# Reshaping a minibinder for a cyanobacterial YlxR protein

The starting design was a helical minibinder of 64 residues, with its first two helices and their connecting loop set against a YlxR domain-containing protein from Cyanophyceae. All structures and outcomes here were computed, not measured, and real binding may differ.

Target sequence: MTPPRQRTTQKHKMPPGTRRCLSCRTLAPREQFWRVVRLFPSHQVVLDQGMGRSAYLCPRRECLQQAQQKNRLGKVLKTPIPPEIYATLWARITIPDPVPDTHLPNAQSDPQYRESGGHG

Starting binder: PSRAFLRFVYEEVDLYYKTGIGGEDEVLRWAREVARQAGNPELLRAVERRDFRRMRRLLKEMLQ

This is the structural model for those sequences.
């Protein structure tokens, strides 16, 4: 057992895999959050997988809206967030899903979004 | 460890220490890798104790 960073230690250990929502700061297993990653070392911003600086968000409208409105993702990741990242996350909310069992956002079929980058 | 990776790990430890953002287990794993690559037993002990204040300081010193 390791004491936390402050003496207001919670006796409760942080289980492996625990993450904190960027917006509401709720602690939960990482599987309950969306993950936005600035890949090391390329700094490309992707969803769900990869190694790099990461931010986690509850899959809820309020948390996504707050993060976008205040540019919390861009501030924490220290990089501009491509608009397609937000578009993808909003689509996940707008299609209210029991989709924990789907991994379609990982685009196992086509990487078609590589072409739209011509606009500044 | 490469300088780019060392800086990356320092920044992740610093962010987690200051804000709680990020994954504690993942940050500890990266810091452990730095300690092993650098042969830094002080950093390794700080990682094992989850002493983020000390990890942050040691990593910052290594970057200088």
């Amino acid at each position: 057992m390791t004491p936390p960073r402050q003496r207001t230690t919670q006796k409760h250990k942080m289980p492996p895999g625990t993450r904190r929502c960027l917006s509401c700061r709720t602690l939960a297993p990482r599987e309950q959050f969306w993950r936005v990653v600035r890949l090391f070392p390329s700094h490309q911003v992707v969803l769900d997988q990869g190694m790099g600086r990461s931010a986690y968000l509850c899959p809820r409208r309020e948390c996504l809206q707050q993060a976008q409105q205040k540019n919390r993702l861009g501030k924490v990741l220290k990089t501009p967030i491509p608009p397609e990242i937000y578009a993808t996350l909003w689509a996940r909310i707008t299609i209210p899903d029991p989709v924990p069992d789907t991994h379609l956002p990982n685009a196992q079929s086509d990487p078609q979004y590589r072409e739209s980058g011509g606009h500044g | 460890p490469s300088r780019a990776f060392l800086r990356f790990v320092y920044e992740e430890v610093d962010l987690y220490y200051k804000t709680g953002i990020g994954g504690e287990d993942e940050v500890l794993r990266w810091a452990r890798e730095v300690a092993r690559q650098a042969g830094n037993p002080e950093l390794l002990r700080a990682v094992e104790r989850r002493d983020f204040r000390r990890m942050r300081r040691l990593l910052k010193e290594m970057l200088q």

Below, target residues are labelled as such, and all others belong to the binder. In helix 1, Ala4, Phe5 and Phe8 gathered around target Phe40, while Glu11, Glu12 and Leu15 met target Arg53. In helix 2, Asp25 and Glu26 formed salt bridges with target Arg19, and Trp30 rested on target Met51. Each step modified the incumbent, the best design so far.

## 1. Tyr17

The first step put glutamate in place of Tyr17, a helix 1 residue lying against target Arg5. Against the starting design, the variant won on predicted affinity and became the incumbent. Glu17 found no steady partner, the binder shifted, and Asp25 lost its salt bridge to target Arg30. The added negative charge may have suited this basic target.

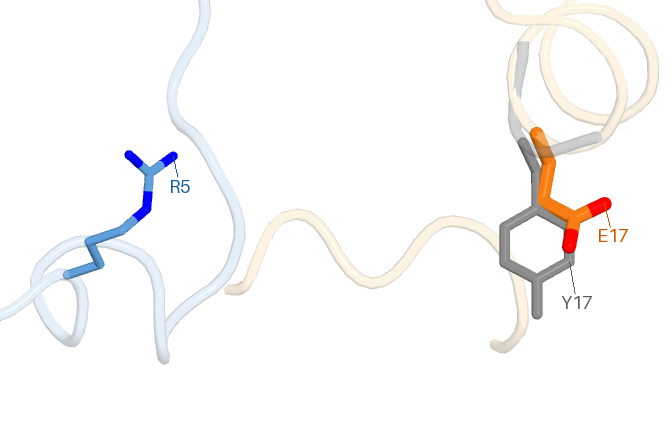
Glutamate (orange) in place of Tyr17 (gray), with target Arg5 (blue). In every panel, a dashed line is a polar contact in that particular model; the description keeps to bonds found in a majority of the models.

## 2. Phe8, Glu11 and Glu24

This step combined arginine in place of Phe8, aspartate in place of Glu11 and methionine in place of Glu24. Phe8 had touched target Phe40 and Gly52, while the glutamates hydrogen-bonded to target Arg53 and Met14, respectively. Given these substitutions, the model expected greatly diminished binding. No reliable pose emerged. A charge in the aromatic cluster was one plausible cause.

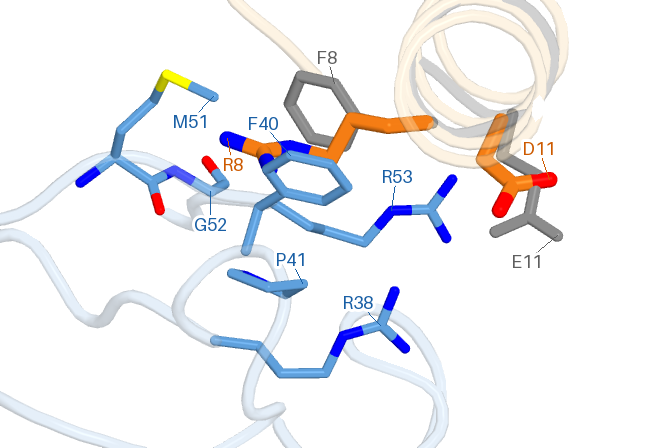
Arginine and aspartate in place of Phe8 and Glu11, overlaid on the earlier pose with target Phe40, Gly52 and Arg53.

## 3. Gly23

Serine went in place of Gly23, a loop residue that grazed target Thr18 and Arg19. With this change, the binder was predicted to bind worse. Ser23 hydrogen-bonded to target Arg19, but backbone hydrogen bonds from Glu11 and Thr19 to the target disappeared, perhaps outweighing the gain.

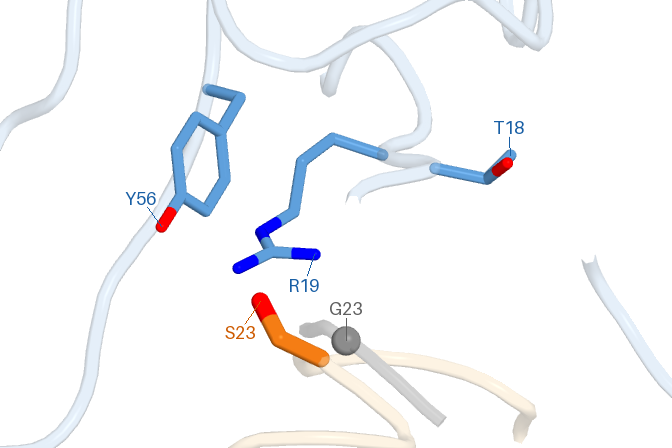
Serine in place of Gly23, with target Thr18, Arg19 and Tyr56.

## 4. Leu15

Isoleucine went in place of Leu15, which leaned on target Arg53. Grafting it onto the incumbent loosened the modelled grip. Ile15 kept that contact and Ile21 reached target Val76, so the contacts did not explain the loss. Isoleucine branches close to the backbone and may have suited the helix less well.

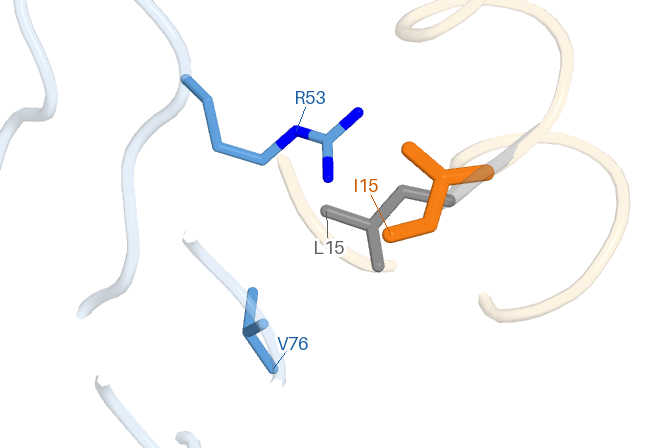
Isoleucine in place of Leu15, with target Arg53 and Val76.

## 5. Glu24

Next came isoleucine in place of Glu24, which began helix 2, touching target Met14 and hydrogen-bonding to its backbone. Taken on its own, the substitution appeared to disfavor binding in the model. Ile24 met target His12 instead, probably a poor trade for the hydrogen bond.

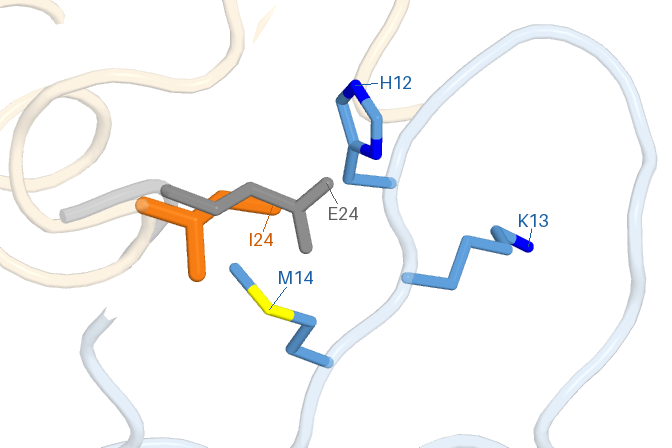
Isoleucine in place of Glu24, with target His12, Lys13 and Met14.

## 6. Ile21, Gly23 and Phe52

This step put leucine in place of Ile21, serine in place of Gly23 and tryptophan in place of Phe52. In the loop, Ile21 had contacted target Leu22 and Gly23 had brushed target Thr18 and Arg19; Phe52, in helix 4, had no lasting target contact. Applied together, the substitutions were predicted to be beneficial, and all were carried forward.

Leu21 spanned target Arg20 and Leu22, Ser23 hydrogen-bonded to target Tyr56, and Trp52 found no partner. Serine alone had fared worse, so its new neighbor may have repositioned it, although no single substitution could be credited.

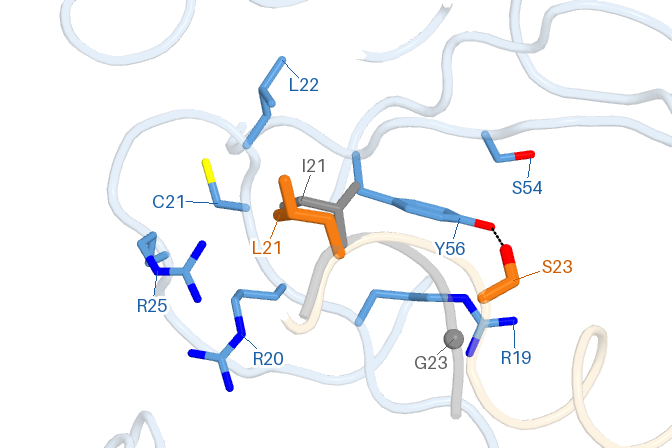
Leucine and serine in place of Ile21 and Gly23, with target Arg19, Arg20, Leu22 and Tyr56.

## 7. Lys18, Leu21 and Ser23

Isoleucine went in place of Lys18, alanine in place of Leu21 and threonine in place of Ser23. Lys18 had no steady partner, while the others made the loop contacts just described. Against the incumbent, the variant lost heavily on predicted affinity. Its placement was uncertain, but alanine may have been too short to replace leucine's packing.

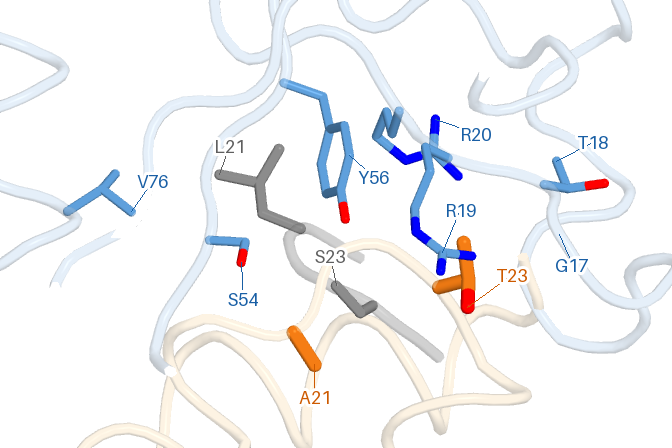
Alanine and threonine in place of Leu21 and Ser23, overlaid on the earlier pose with target Arg19, Arg20 and Tyr56.

## 8. Phe5, Glu12 and Asp25

This variant carried leucine in place of Phe5, aspartate in place of Glu12 and lysine in place of Asp25. Phe5 had touched target Phe40; salt bridges had joined Glu12 to target Arg53 and Asp25 to target Arg19 and Arg30. Given these changes, expected binding was much diminished. No dependable pose resulted. Repulsion between lysine and the target's arginines was a likely contributor, though never tested alone.

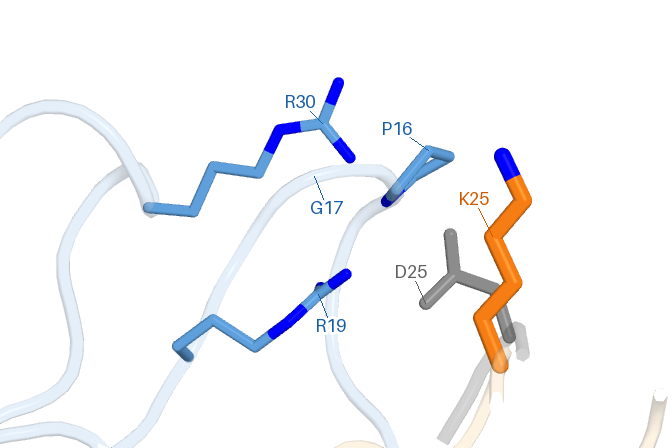
Lysine in place of Asp25, with target Pro16, Gly17, Arg19 and Arg30.

## 9. Tyr16, Gly22 and Glu24

Histidine went in place of Tyr16, alanine in place of Gly22 and leucine in place of Glu24. The originals had made only glancing contacts: Tyr16 with target Met14, Gly22 with target Arg19, Ser54 and Tyr56, and Glu24 with target Met14 and Arg19. So changed, the binder was predicted to bind far worse. His16 hydrogen-bonded to target His12, but Ala22 had no steady contact and Leu21 left target Leu22. The loop may have needed glycine's flexibility.

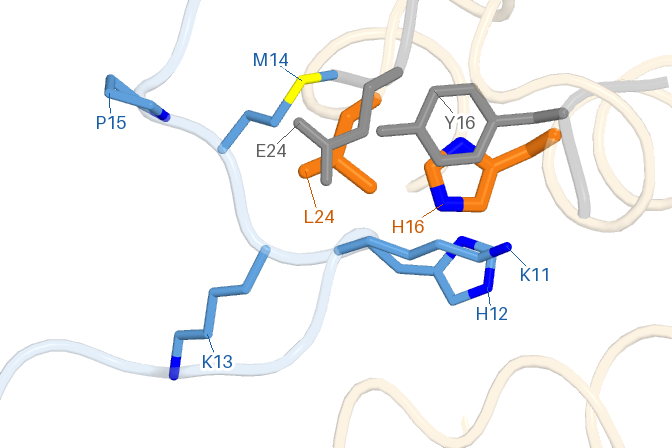
Histidine and leucine in place of Tyr16 and Glu24, with target His12 and Met14.

## 10. Leu15, Gly22 and Arg50

This step put tryptophan in place of Leu15, serine in place of Gly22 and leucine in place of Arg50. Leu15 had rested on target Arg53, Gly22 had skimmed target Arg19, Ser54 and Tyr56, and Arg50, in a later loop, had no stable contact. Grafting these onto the incumbent greatly loosened its computed grip. Trp15 reached target Lys78, but the binder shifted and Leu21 again left target Leu22. Either the bulky ring or the loss of glycine could have been responsible.

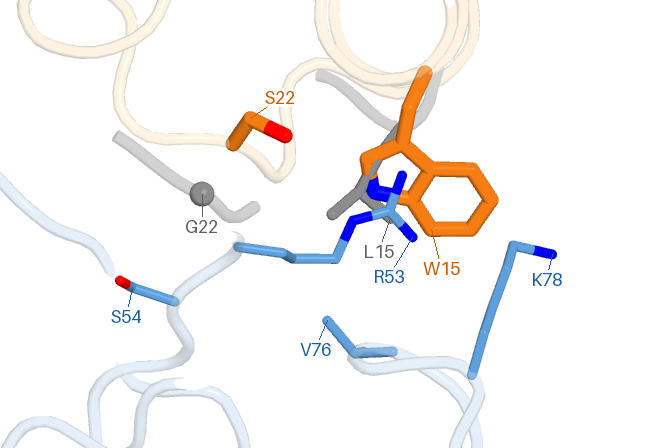
Tryptophan and serine in place of Leu15 and Gly22, with target Arg53, Ser54 and Lys78.

## 11. Leu15

Phenylalanine went in place of Leu15, beside target Arg53. Taken on its own, it appeared roughly binding-neutral in the model, and leucine stayed. Phe15 touched target Arg53 and Val76, suggesting room for a ring but little reward.

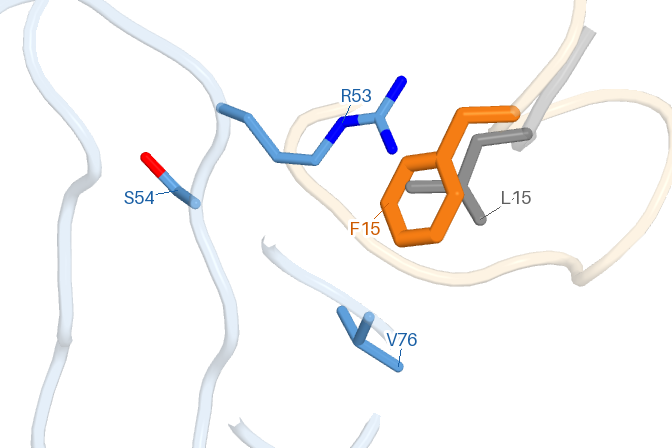
Phenylalanine in place of Leu15, with target Arg53, Ser54 and Val76.

## 12. Glu24

Proline went in place of Glu24, which by then only brushed target Met14 and Arg19. Applied to this binder, it was predicted to be beneficial, and it joined the incumbent. Pro24 took over from Ser23 in lying against target Arg19. Proline often suits a helix's first turn, and its ring may have stiffened this junction while supplying a contact.

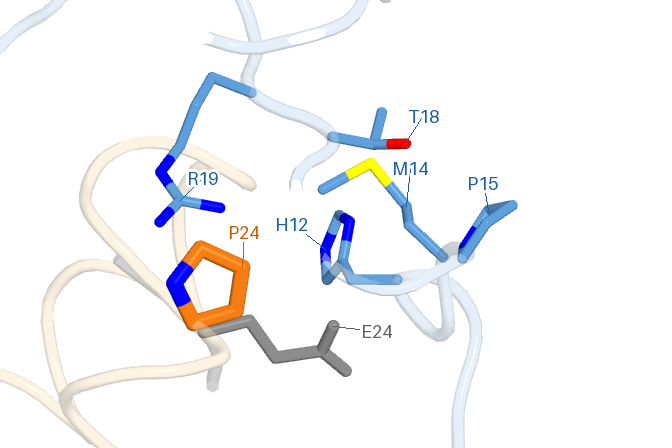
Proline in place of Glu24, with target Met14, Thr18 and Arg19.

## 13. Tyr16

Tryptophan went in place of Tyr16, which in this incumbent touched target Met14 and hydrogen-bonded to the backbone of target His12. The variant roughly tied with the incumbent on predicted affinity and was not kept. Trp16 retained only the methionine contact, its larger surface perhaps offsetting lost hydrogen bonding.

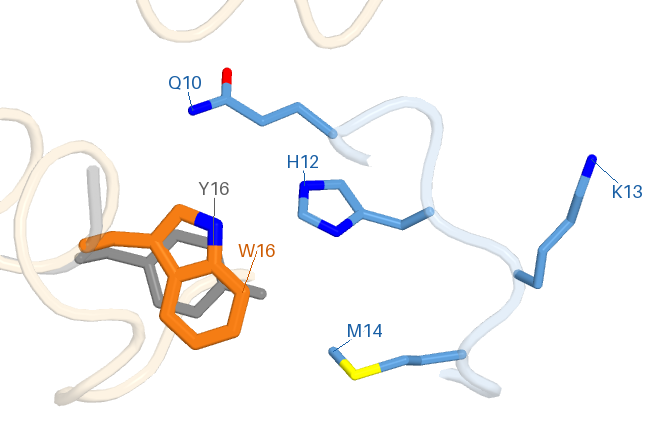
Tryptophan in place of Tyr16, with target His12 and Met14.

## 14. Asp51

Methionine went in place of Asp51, a loop residue without a lasting target contact. Given this substitution, the model expected sharply diminished binding. It could not place the binder reliably, and contacts offered no explanation. Aspartate may have supported the binder's own fold.

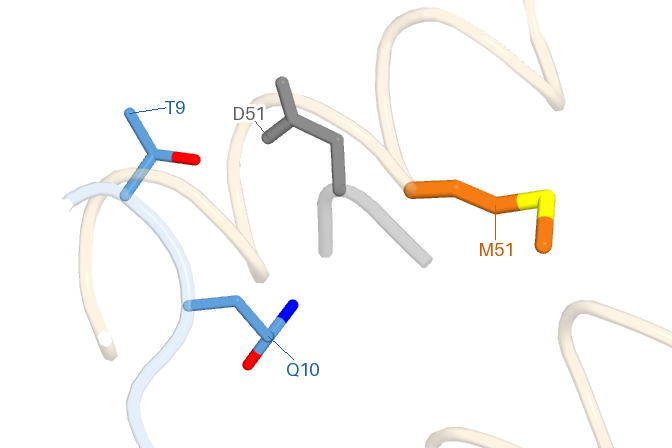
Methionine in place of Asp51, overlaid on the earlier pose with target Thr9 and Gln10.

## 15. Ala4, Phe5 and Phe8

This step put serine in place of Ala4, isoleucine in place of Phe5 and tyrosine in place of Phe8. All had touched target Phe40, with Phe8 also reaching target Met51 and Gly52. With these changes, the binder was predicted to bind far worse. Each still met target Phe40, but Tyr8 lost target Met51. Added hydroxyls or altered shape may have spoiled the nonpolar fit, despite new salt bridges elsewhere.

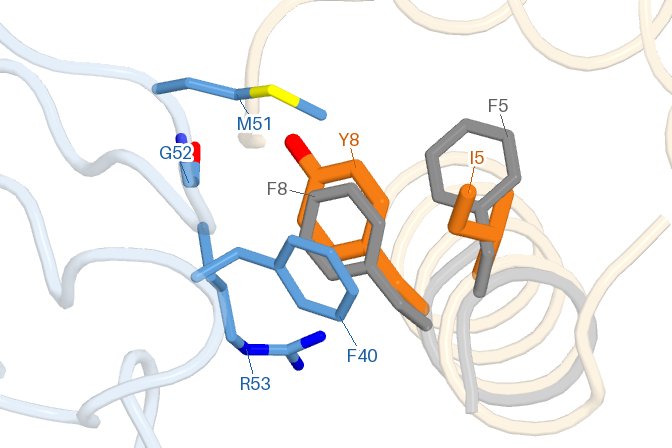
Isoleucine and tyrosine in place of Phe5 and Phe8, with target Phe40, Met51 and Gly52.

## 16. Pro24

Valine went in place of Pro24, which lay against target Arg19. Grafting it onto the incumbent greatly loosened the predicted grip. Val24 only grazed target Thr18 and Arg19, and Gly20 lost its backbone hydrogen bond to target Arg20. Together with the isoleucine result, this suggested that proline's geometry mattered more than its nonpolar character.

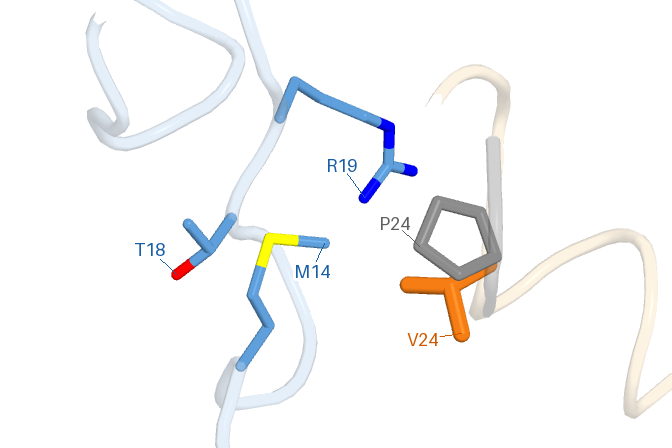
Valine in place of Pro24, with target Met14, Thr18 and Arg19.

## The resulting design and its lessons

The best design came from step 12 and carried Glu17, Leu21, Ser23, Pro24 and Trp52. Its predicted binding was far better than the starting design's, and its interface was modelled with confidence.

Final binder: PSRAFLRFVYEEVDLYEKTGLGSPDEVLRWAREVARQAGNPELLRAVERRDWRRMRRLLKEMLQ

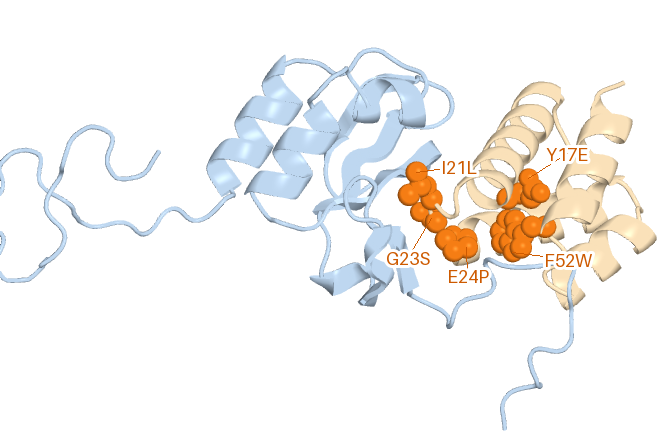
The final complex, with the target pale blue, the binder pale orange and substituted side chains as orange spheres.

The predictions favored a nonpolar patch of Ala4, Phe5, Phe8 and Trp30 over target Phe40 and Met51. They also favored acids facing arginines, with Glu12 at target Arg53 and Asp25 at target Arg19, although none of these binder positions was varied alone. Position 15 accepted leucine or phenylalanine, position 16 accepted tyrosine or tryptophan, and position 17 preferred glutamate to tyrosine.

Between the helices, the favored arrangement had Leu21 on target Arg20 and Leu22, glycine retained at 22, Ser23 bonded to target Tyr56, and Pro24 against target Arg19. The predictions argued against isoleucine at 15, isoleucine or valine at 24, serine at 23 on its own, and methionine at 51. Less certainly, because the evidence came from combined substitutions, they discouraged adding polarity near target Phe40, shrinking Leu21, replacing Gly22 or reversing the charge of Asp25.